# Designing a minibinder for a Clostridiaceae shikimate kinase

The target is shikimate kinase from a Clostridiaceae bacterium.

Target sequence: MATGVKGTGNIILIGMPGSGKSTVGPLLARRTGKGFVDTDEIIRSAEGRDLSEIVRSEGHVRFLELQERIITSMGFRDHVIATGGGVVKSDGLMRFFRQIGTIIYLDEDPSTLEQRLAPGRRLARPEGQTFMAVYEDRKPLYFRYADHVIDCRGKTVDEIVTEITEILDDE

Starting minibinder: MEKLSPSTRRMFLEVFRVYKRLKKRGKLDAAYKFIDLSLSAHFGPKNKEAQEKYKPRLLSLLKEYDDDDDDEDEFRRRISQ

Predicted complex (target, then binder):
């Protein structure tokens, strides 16, 4: 990438659906003077169709390949980047994120996560997998790729954002 | 005209791929949204000068290679000059 060694000022949020990436992300961006983007919206814009349609018609593996190609081609400077819950399944994409910024895992209790999902809300997951099975499958990967882990249990969005900014200021 | 950095060339090439695909599907509004998003992401949200400098250049290149028989390799060579 352009710098290769040090990031271009990005903060990457990873975690399960319902972990607050789309709530924490915009507030964090405002507090740090950065832009905000959501990788799912980037892919939706590039494809002109819903992500569920892409997964249904082309399969999960092809979706991960498409996601990696689009996101890694863009370059990012001074953004908070909220990611889809499944990005940790793409090692190439996660290495790219590490090159461009700091990766923050928003770690929330799985029962709380499940309660926050709207009825019928779709996870990008293999057919027949329960929410808990997806959570257990991804949890080791979230920990593996994160530079920092935020324990979100019992915290407000404001408290979570403050904790993130304090961690980044100490760096 | 200033030579494009390698990273800017990669972004231009992906925009070309997206633009051609979305145009073929009749979704030009989505294509223009992706162009704006790509410029803002790449140069940073506060660097409006770079975004405004490079947007006309990108649009001109997309128009130049808008013919159905233009391909990605020709576009890639053009932006590498």
């Amino acid at each position: 990438m352009a710098t290769g060694v040090k990031g271009t000022g990005n903060i990457i949020l990873i975690g399960m659906p319902g972990s607050g990436k789309s709530t924490v992300g915009p507030l964090l961006a405002r507090r740090t003077g950065k832009g905000f983007v959501d990788t799912d919206e980037i892919i939706r814009s590039a494809e002109g169709r819903d992500l569920s349609e892409i997964v249904r018609s082309e399969g999960h593996v092809r979706f991960l390949e498409l996601q990696e190609r689009i996101i890694t081609s863009m370059g990012f400077r001074d953004h908070v980047i909220a990611t889809g819950g499944g990005v940790v399944k793409s090692d190439g994409l996660m290495r790219f994120f590490r090159q461009i910024g700091t990766i923050i895992y928003l770690d929330e209790d799985p029962s709380t996560l499940e309660q926050r999902l709207a009825p019928g809300r779709r996870l990008a997951r293999p057919e027949g997998q329960t929410f808990m099975a997806v959570y257990e499958d991804r949890k080791p990967l979230y920990f593996r790729y994160a530079d920092h882990v935020i324990d979100c249990r019992g915290k407000t969005v404001d408290e979570i954002v403050t904790e993130i900014t304090e961690i980044l200021d100490d760096e | 005209m200033e030579k494009l950095s390698p990273s800017t060339r990669r972004m231009f090439l992906e925009v070309f791929r997206v633009y051609k695909r979305l145009k073929k599907r009749g979704k030009l509004d989505a294509a223009y949204k992706f162009i704006d998003l790509s410029l803002s992401a790449h140069f940073g949200p506060k660097n409006k000068e770079a975004q405004e400098k490079y947007k006309p250049r990108l649009l001109s290149l997309l128009k130049e290679y808008d013919d159905d028989d233009d391909d990605e390799d020709e576009f890639r060579r053009r932006i590498s000059q």

All structures and outcomes here are computed predictions, not laboratory measurements.

## The central helices and the loop after helix 2

Problem: The binder's Phe34, in helix 2, lies against target Ser45, Ala46 and Ile70, while its Phe43 only grazes target Arg77. What do F34D and F43L do together?

Solution: Predicted affinity is far lower, and the starting design stays. No reliable binding position emerges. A charged aspartate probably suits this largely nonpolar patch poorly, although F43L may share the blame.

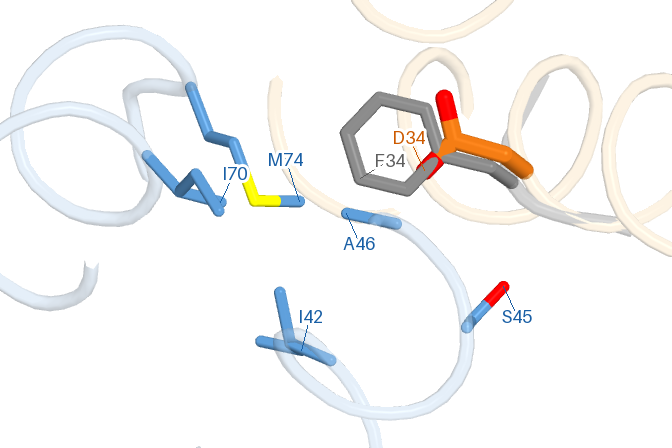
F34D, with the variant laid onto the earlier pose, near target Ile42, Ser45, Ala46, Ile70 and Met74 (old side chain gray, new orange, target blue). Here and below, any dashes link polar atoms that lie close in one sampled model; the description keeps to bonds found in a majority of the models.

Problem: The binder's Ser40, in helix 2, just brushes target His79. How does S40T fare?

Solution: Predicted binding is improved, and S40T is carried forward. Threonine also just brushes His79, and binder Lys46 loses a hydrogen bond to the backbone of target Gly33. These contacts do not explain the gain.

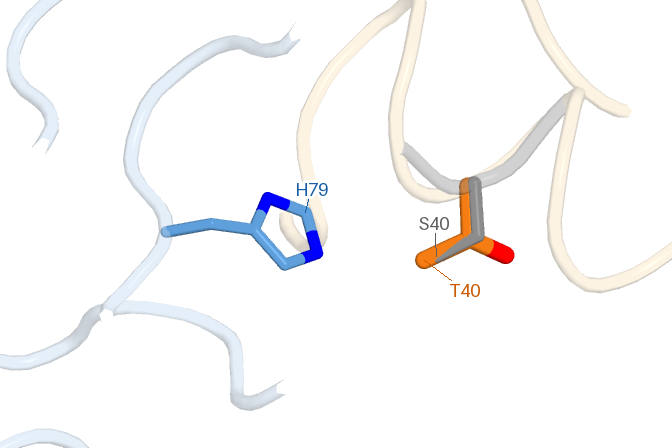
S40T beside target His79.

Problem: In helix 1, binder Glu14 forms a salt bridge with target Arg69 and rests on Ile70 and Ser73. What follows from E14L?

Solution: Predicted binding is essentially unchanged, so Glu14 stays. Leucine sits against target Ser73 and Met74, and this nonpolar contact may offset the lost salt bridge.

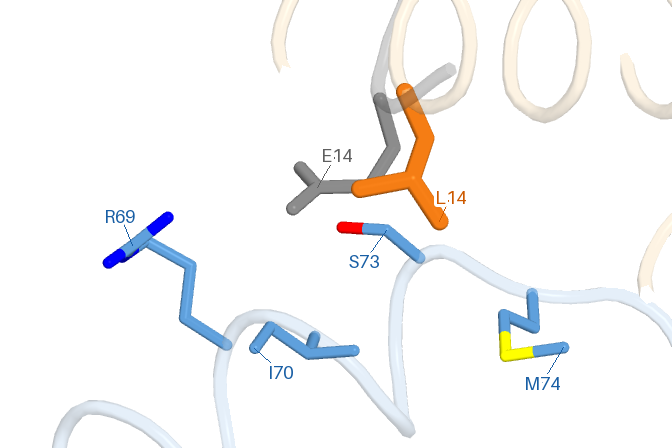
E14L with target Arg69, Ile70, Ser73 and Met74.

Problem: Binder Gly44, in the loop after helix 2, lightly touches target Arg77 and His79. What happens with G44E?

Solution: It ranks lower than the best design so far and is dropped. Glutamate forms a salt bridge with target Arg77 but also approaches the negative Asp78. Repulsion, or the loss of glycine's backbone freedom, may outweigh the new pairing.

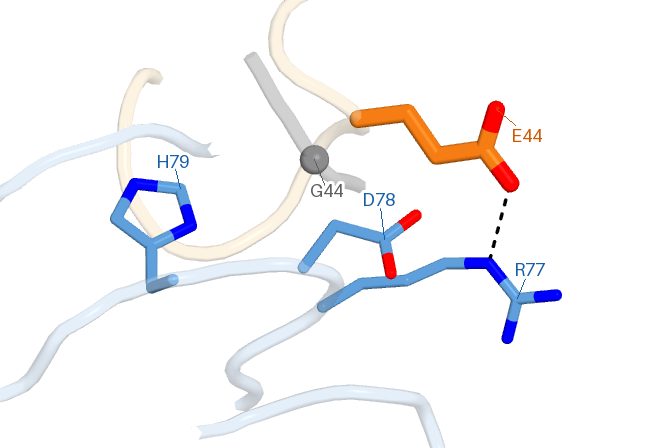
G44E with target Arg77, Asp78 and His79.

## Helix 1, its following loop and helix 3

Problem: Binder Arg10 skims target Ser73. Binder Arg25 bonds to both the backbone and the charged side chain of target Glu47, close to the positive Arg49. How do R10E and R25Q compare?

Solution: The pair ranks about level and is not kept. Glu10 still skims Ser73, and Gln25 retains the backbone hydrogen bond. Losing attraction to Glu47 may be balanced by losing repulsion from Arg49.

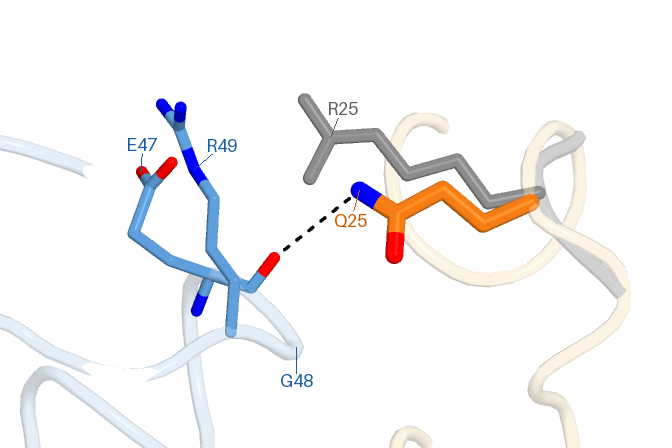
R25Q with target Glu47, Gly48 and Arg49.

Problem: Binder Arg21 pairs with target Glu47 while sitting near target Arg69. What does the charge reversal R21E do?

Solution: Predicted affinity hardly moves, and arginine stays. Glutamate makes no lasting target contact. The original salt bridge seems dispensable, perhaps because it comes with a like charge nearby.

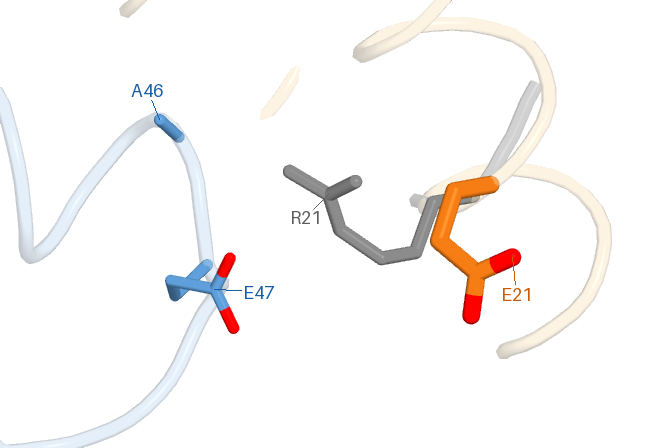
R21E near target Ala46 and Glu47.

Problem: Binder Arg17 sits near target Arg69, and binder Leu22 lies against target Ala46 and Glu47. What comes of R17T with L22Y?

Solution: The combination is predicted to destabilize the complex and is set aside. Thr17 has no steady target contact. Tyr22 touches target Gly48 and hydrogen-bonds to the backbones of Ser45 and Gly48, while binder Arg25 loses its salt bridge and Lys27 its hydrogen bond. The larger ring may disturb this edge, but neither replacement is tested alone.

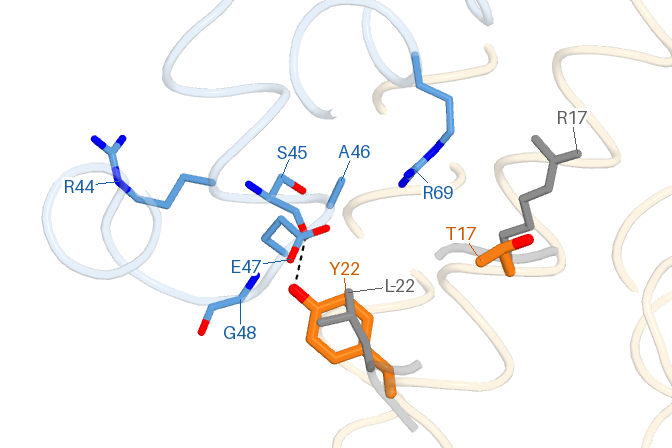
L22Y and R17T with target Arg44 through Gly48 and Arg69.

Problem: Binder Glu52, in helix 3, has no lasting contact with the target. Does E52A matter?

Solution: Predicted binding is about the same, and Glu52 remains. Alanine makes no steady contact either, as expected for a position away from the interface.

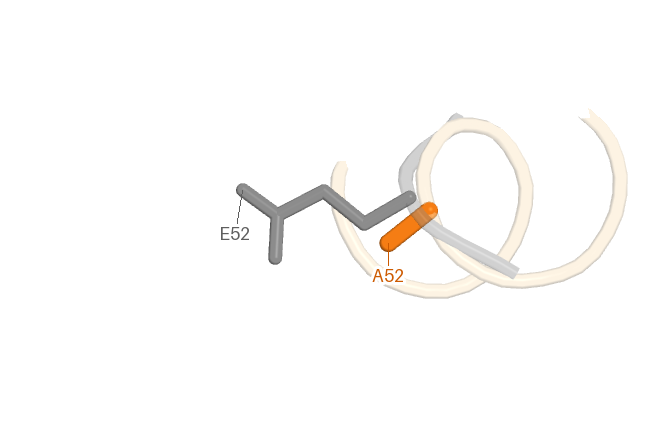
E52A, with no target residue close enough to be drawn.

Problem: In the loop after helix 1, binder Lys27 touches target Gly48 and hydrogen-bonds to its backbone. What is the effect of K27Q?

Solution: The ranking barely changes, so lysine is retained. Glutamine keeps the hydrogen bond, suggesting that a positive charge is unnecessary here.

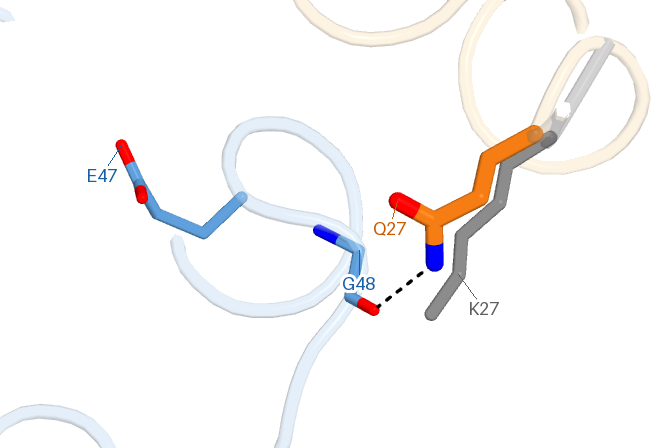
K27Q with target Glu47 and Gly48.

## Helix 2 and the loop before it

Problem: In the best design so far, binder Phe34 meets target Ser45, Ala46, Ile70 and Met74. Binder Ala41 rests on target Phe76 and shares a backbone hydrogen bond with Arg77. How do F34W and A41G fare?

Solution: Predicted binding is reduced, and both are discarded. Trp34 keeps the old contacts and adds target Ile42. Gly41 keeps the hydrogen bond but loses the contact with Phe76. Removing alanine's methyl group may cost packing and helix stability, though tryptophan's bulk could also contribute.

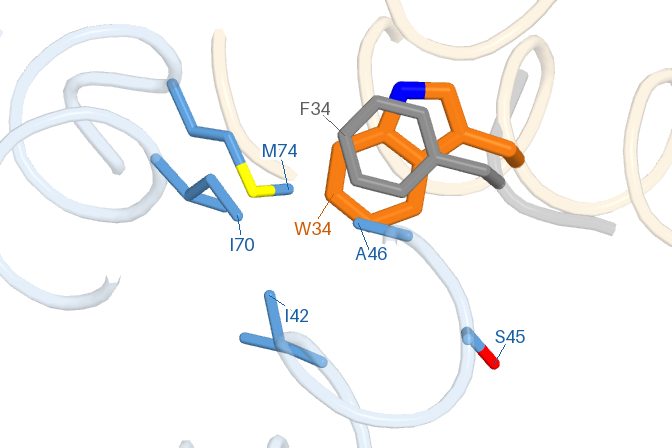
F34W with target Ile42, Ser45, Ala46, Ile70 and Met74.

Problem: Binder Lys27 bonds to the backbone of target Gly48, and binder Lys33, in helix 2, grazes target Ser45. What results from K27Y and K33R?

Solution: This variant ranks far lower and is not kept. Tyr27 now hydrogen-bonds to target Asp107 and lies against Lys139 and Phe143, while Arg33 forms a salt bridge with target Glu136. The binder is modelled on a different surface, so these contacts probably reflect loss of the original fit. Which replacement causes the move is unclear.

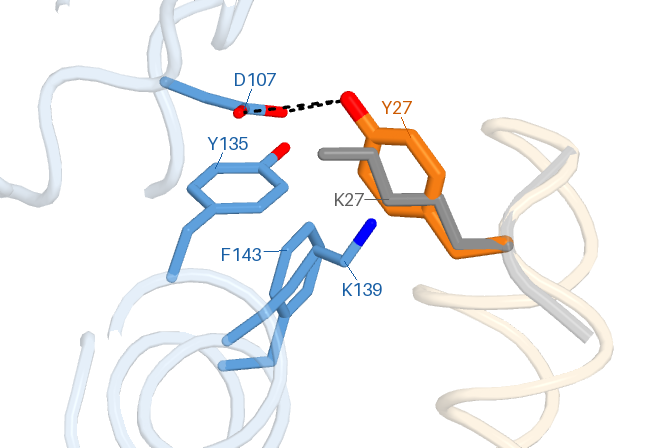
K27Y, with the old binder laid onto the new pose, near target Asp107, Tyr135, Lys139 and Phe143.

Problem: Binder Arg21 pairs with target Glu47, and binder Phe34 covers the patch around target Ala46 and Ile70. What happens with R21I and F34L?

Solution: Predicted affinity is much lower, with no dependable pose, and the best design so far stands. Since R21E is tolerated, F34L is the likelier cause: leucine may be too small to cover the patch. An effect of isoleucine cannot be excluded.

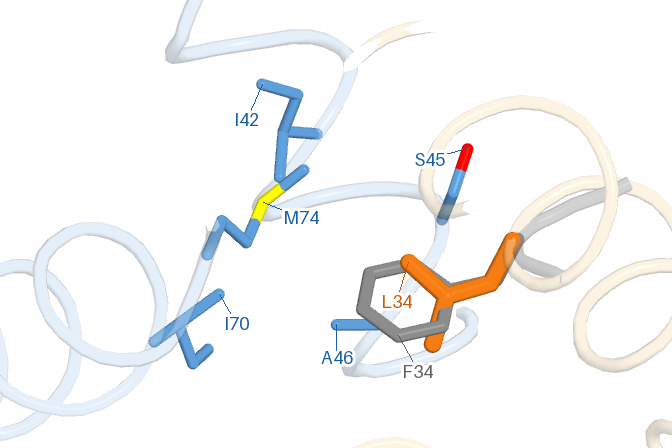
F34L with target Ile42, Ser45, Ala46, Ile70 and Met74.

Problem: Binder Lys27 reaches the backbone of target Gly48. What does the shorter side chain of K27S do?

Solution: Predicted binding holds roughly steady, and lysine stays. Serine has no lasting target contact, so even the hydrogen bond that glutamine preserves appears optional.

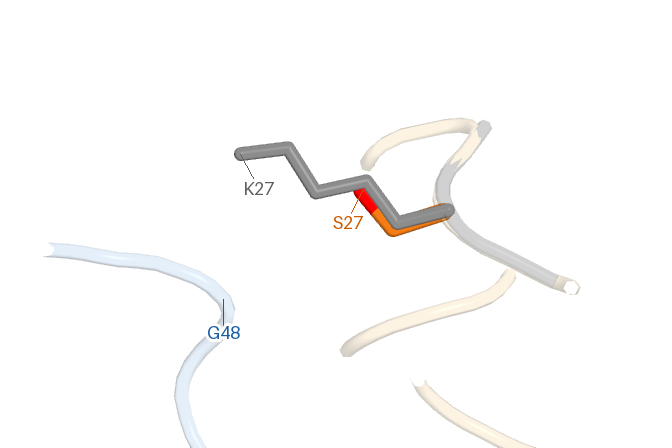
K27S near target Gly48.

## Helix 1 and the far end of helix 2

Problem: Binder Arg9 has no steady target contact, while binder Arg21 sits between target Glu47 and Arg69. How do R9Q and R21K compare?

Solution: They rank about the same and are not adopted. Gln9 remains out of contact, and Lys21 reproduces both the salt bridge to Glu47 and the closeness to Arg69, which likely explains the tie.

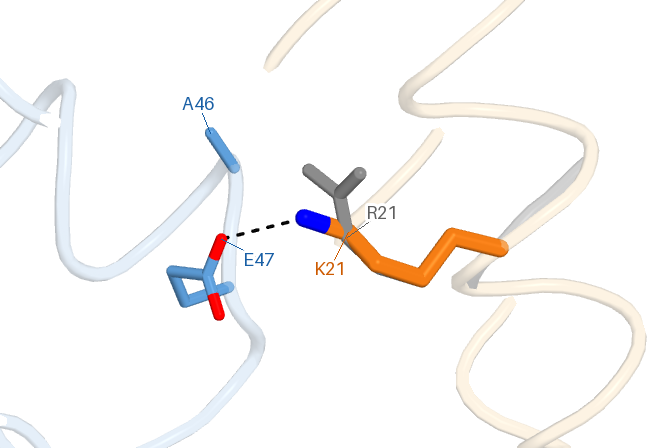
R21K near target Ala46 and Glu47.

Problem: Binder His42, in helix 2, hydrogen-bonds to the backbone of target Met74. Binder Asp67 lies in a loop without steady target contact. What do H42Q and D67S bring?

Solution: Together they are predicted to stabilize the complex, and both are carried forward. Gln42 bonds to the backbone of target Gly75 through its own backbone and its side chain, while Ser67 stays out of contact. Elsewhere, binder Ala30 gains contact with target Ser45 and Phe34 with Ile42, although Arg25 loses its salt bridge. Flexible glutamine may fit the target loop better, but its effect is not separated from that of D67S.

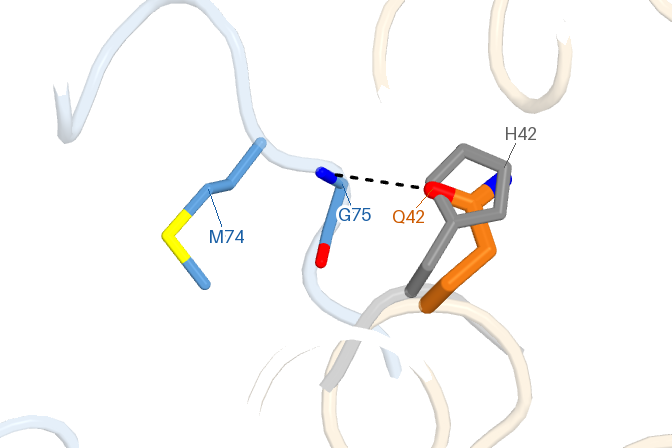
H42Q with target Met74 and Gly75.

Problem: Binder Phe43, in helix 2, makes only glancing contact with target Arg77. What does F43W change?

Solution: Predicted affinity is much the same, so phenylalanine stays. Tryptophan's contact is just as slight, suggesting that the larger ring finds little more to grip.

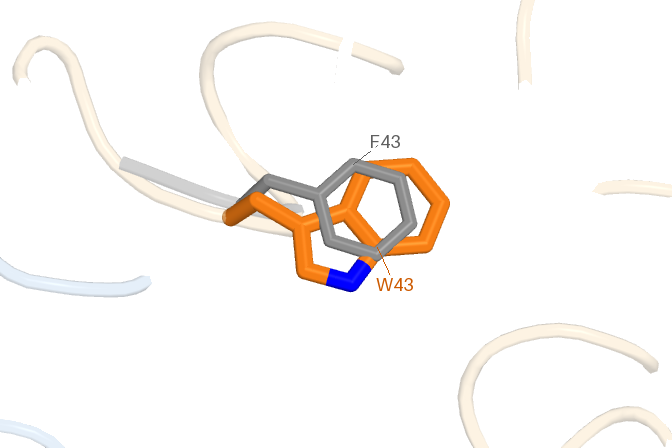
F43W, with no target residue close enough to be drawn.

## What this target wants from a binder

The best design overall carries S40T, H42Q and D67S. It ranks higher than the start, and its interface is predicted with confidence.

Final sequence: MEKLSPSTRRMFLEVFRVYKRLKKRGKLDAAYKFIDLSLTAQFGPKNKEAQEKYKPRLLSLLKEYDSDDDDEDEFRRRISQ

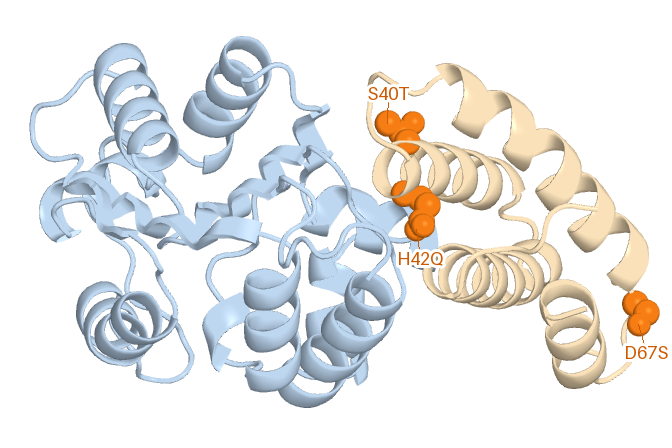
The final complex, with the target pale blue, the binder pale orange and side chains that differ from the start as orange spheres.

The predictions favor a nonpolar center, with binder Phe34 against target Ile42, Ser45, Ala46 and Met74, flanked by binder Val18, Leu22 and Leu37. Phenylalanine looks the safest choice at 34: every variant replacing it ranks lower, though each carries a second replacement.

Along the target loop from Gly75 to Arg77, the predictions favor backbone hydrogen bonds, with the binder's small Ala41 against target Phe76 and its polar Gln42 beside Gly75. Threonine is preferred to serine at binder position 40 for reasons that remain unclear, and Ser67 accompanies Gln42 without separate evidence.

The binder's charged positions 14, 21, 25 and 27 tolerate several replacements, so no single salt bridge there appears essential. The predictions argue against glutamate in place of binder Gly44, and against the pairings of Thr17 with Tyr22, Trp34 with Gly41, and Tyr27 with Arg33. Preserving the central fit appears to matter more than adding polar contacts at its edges.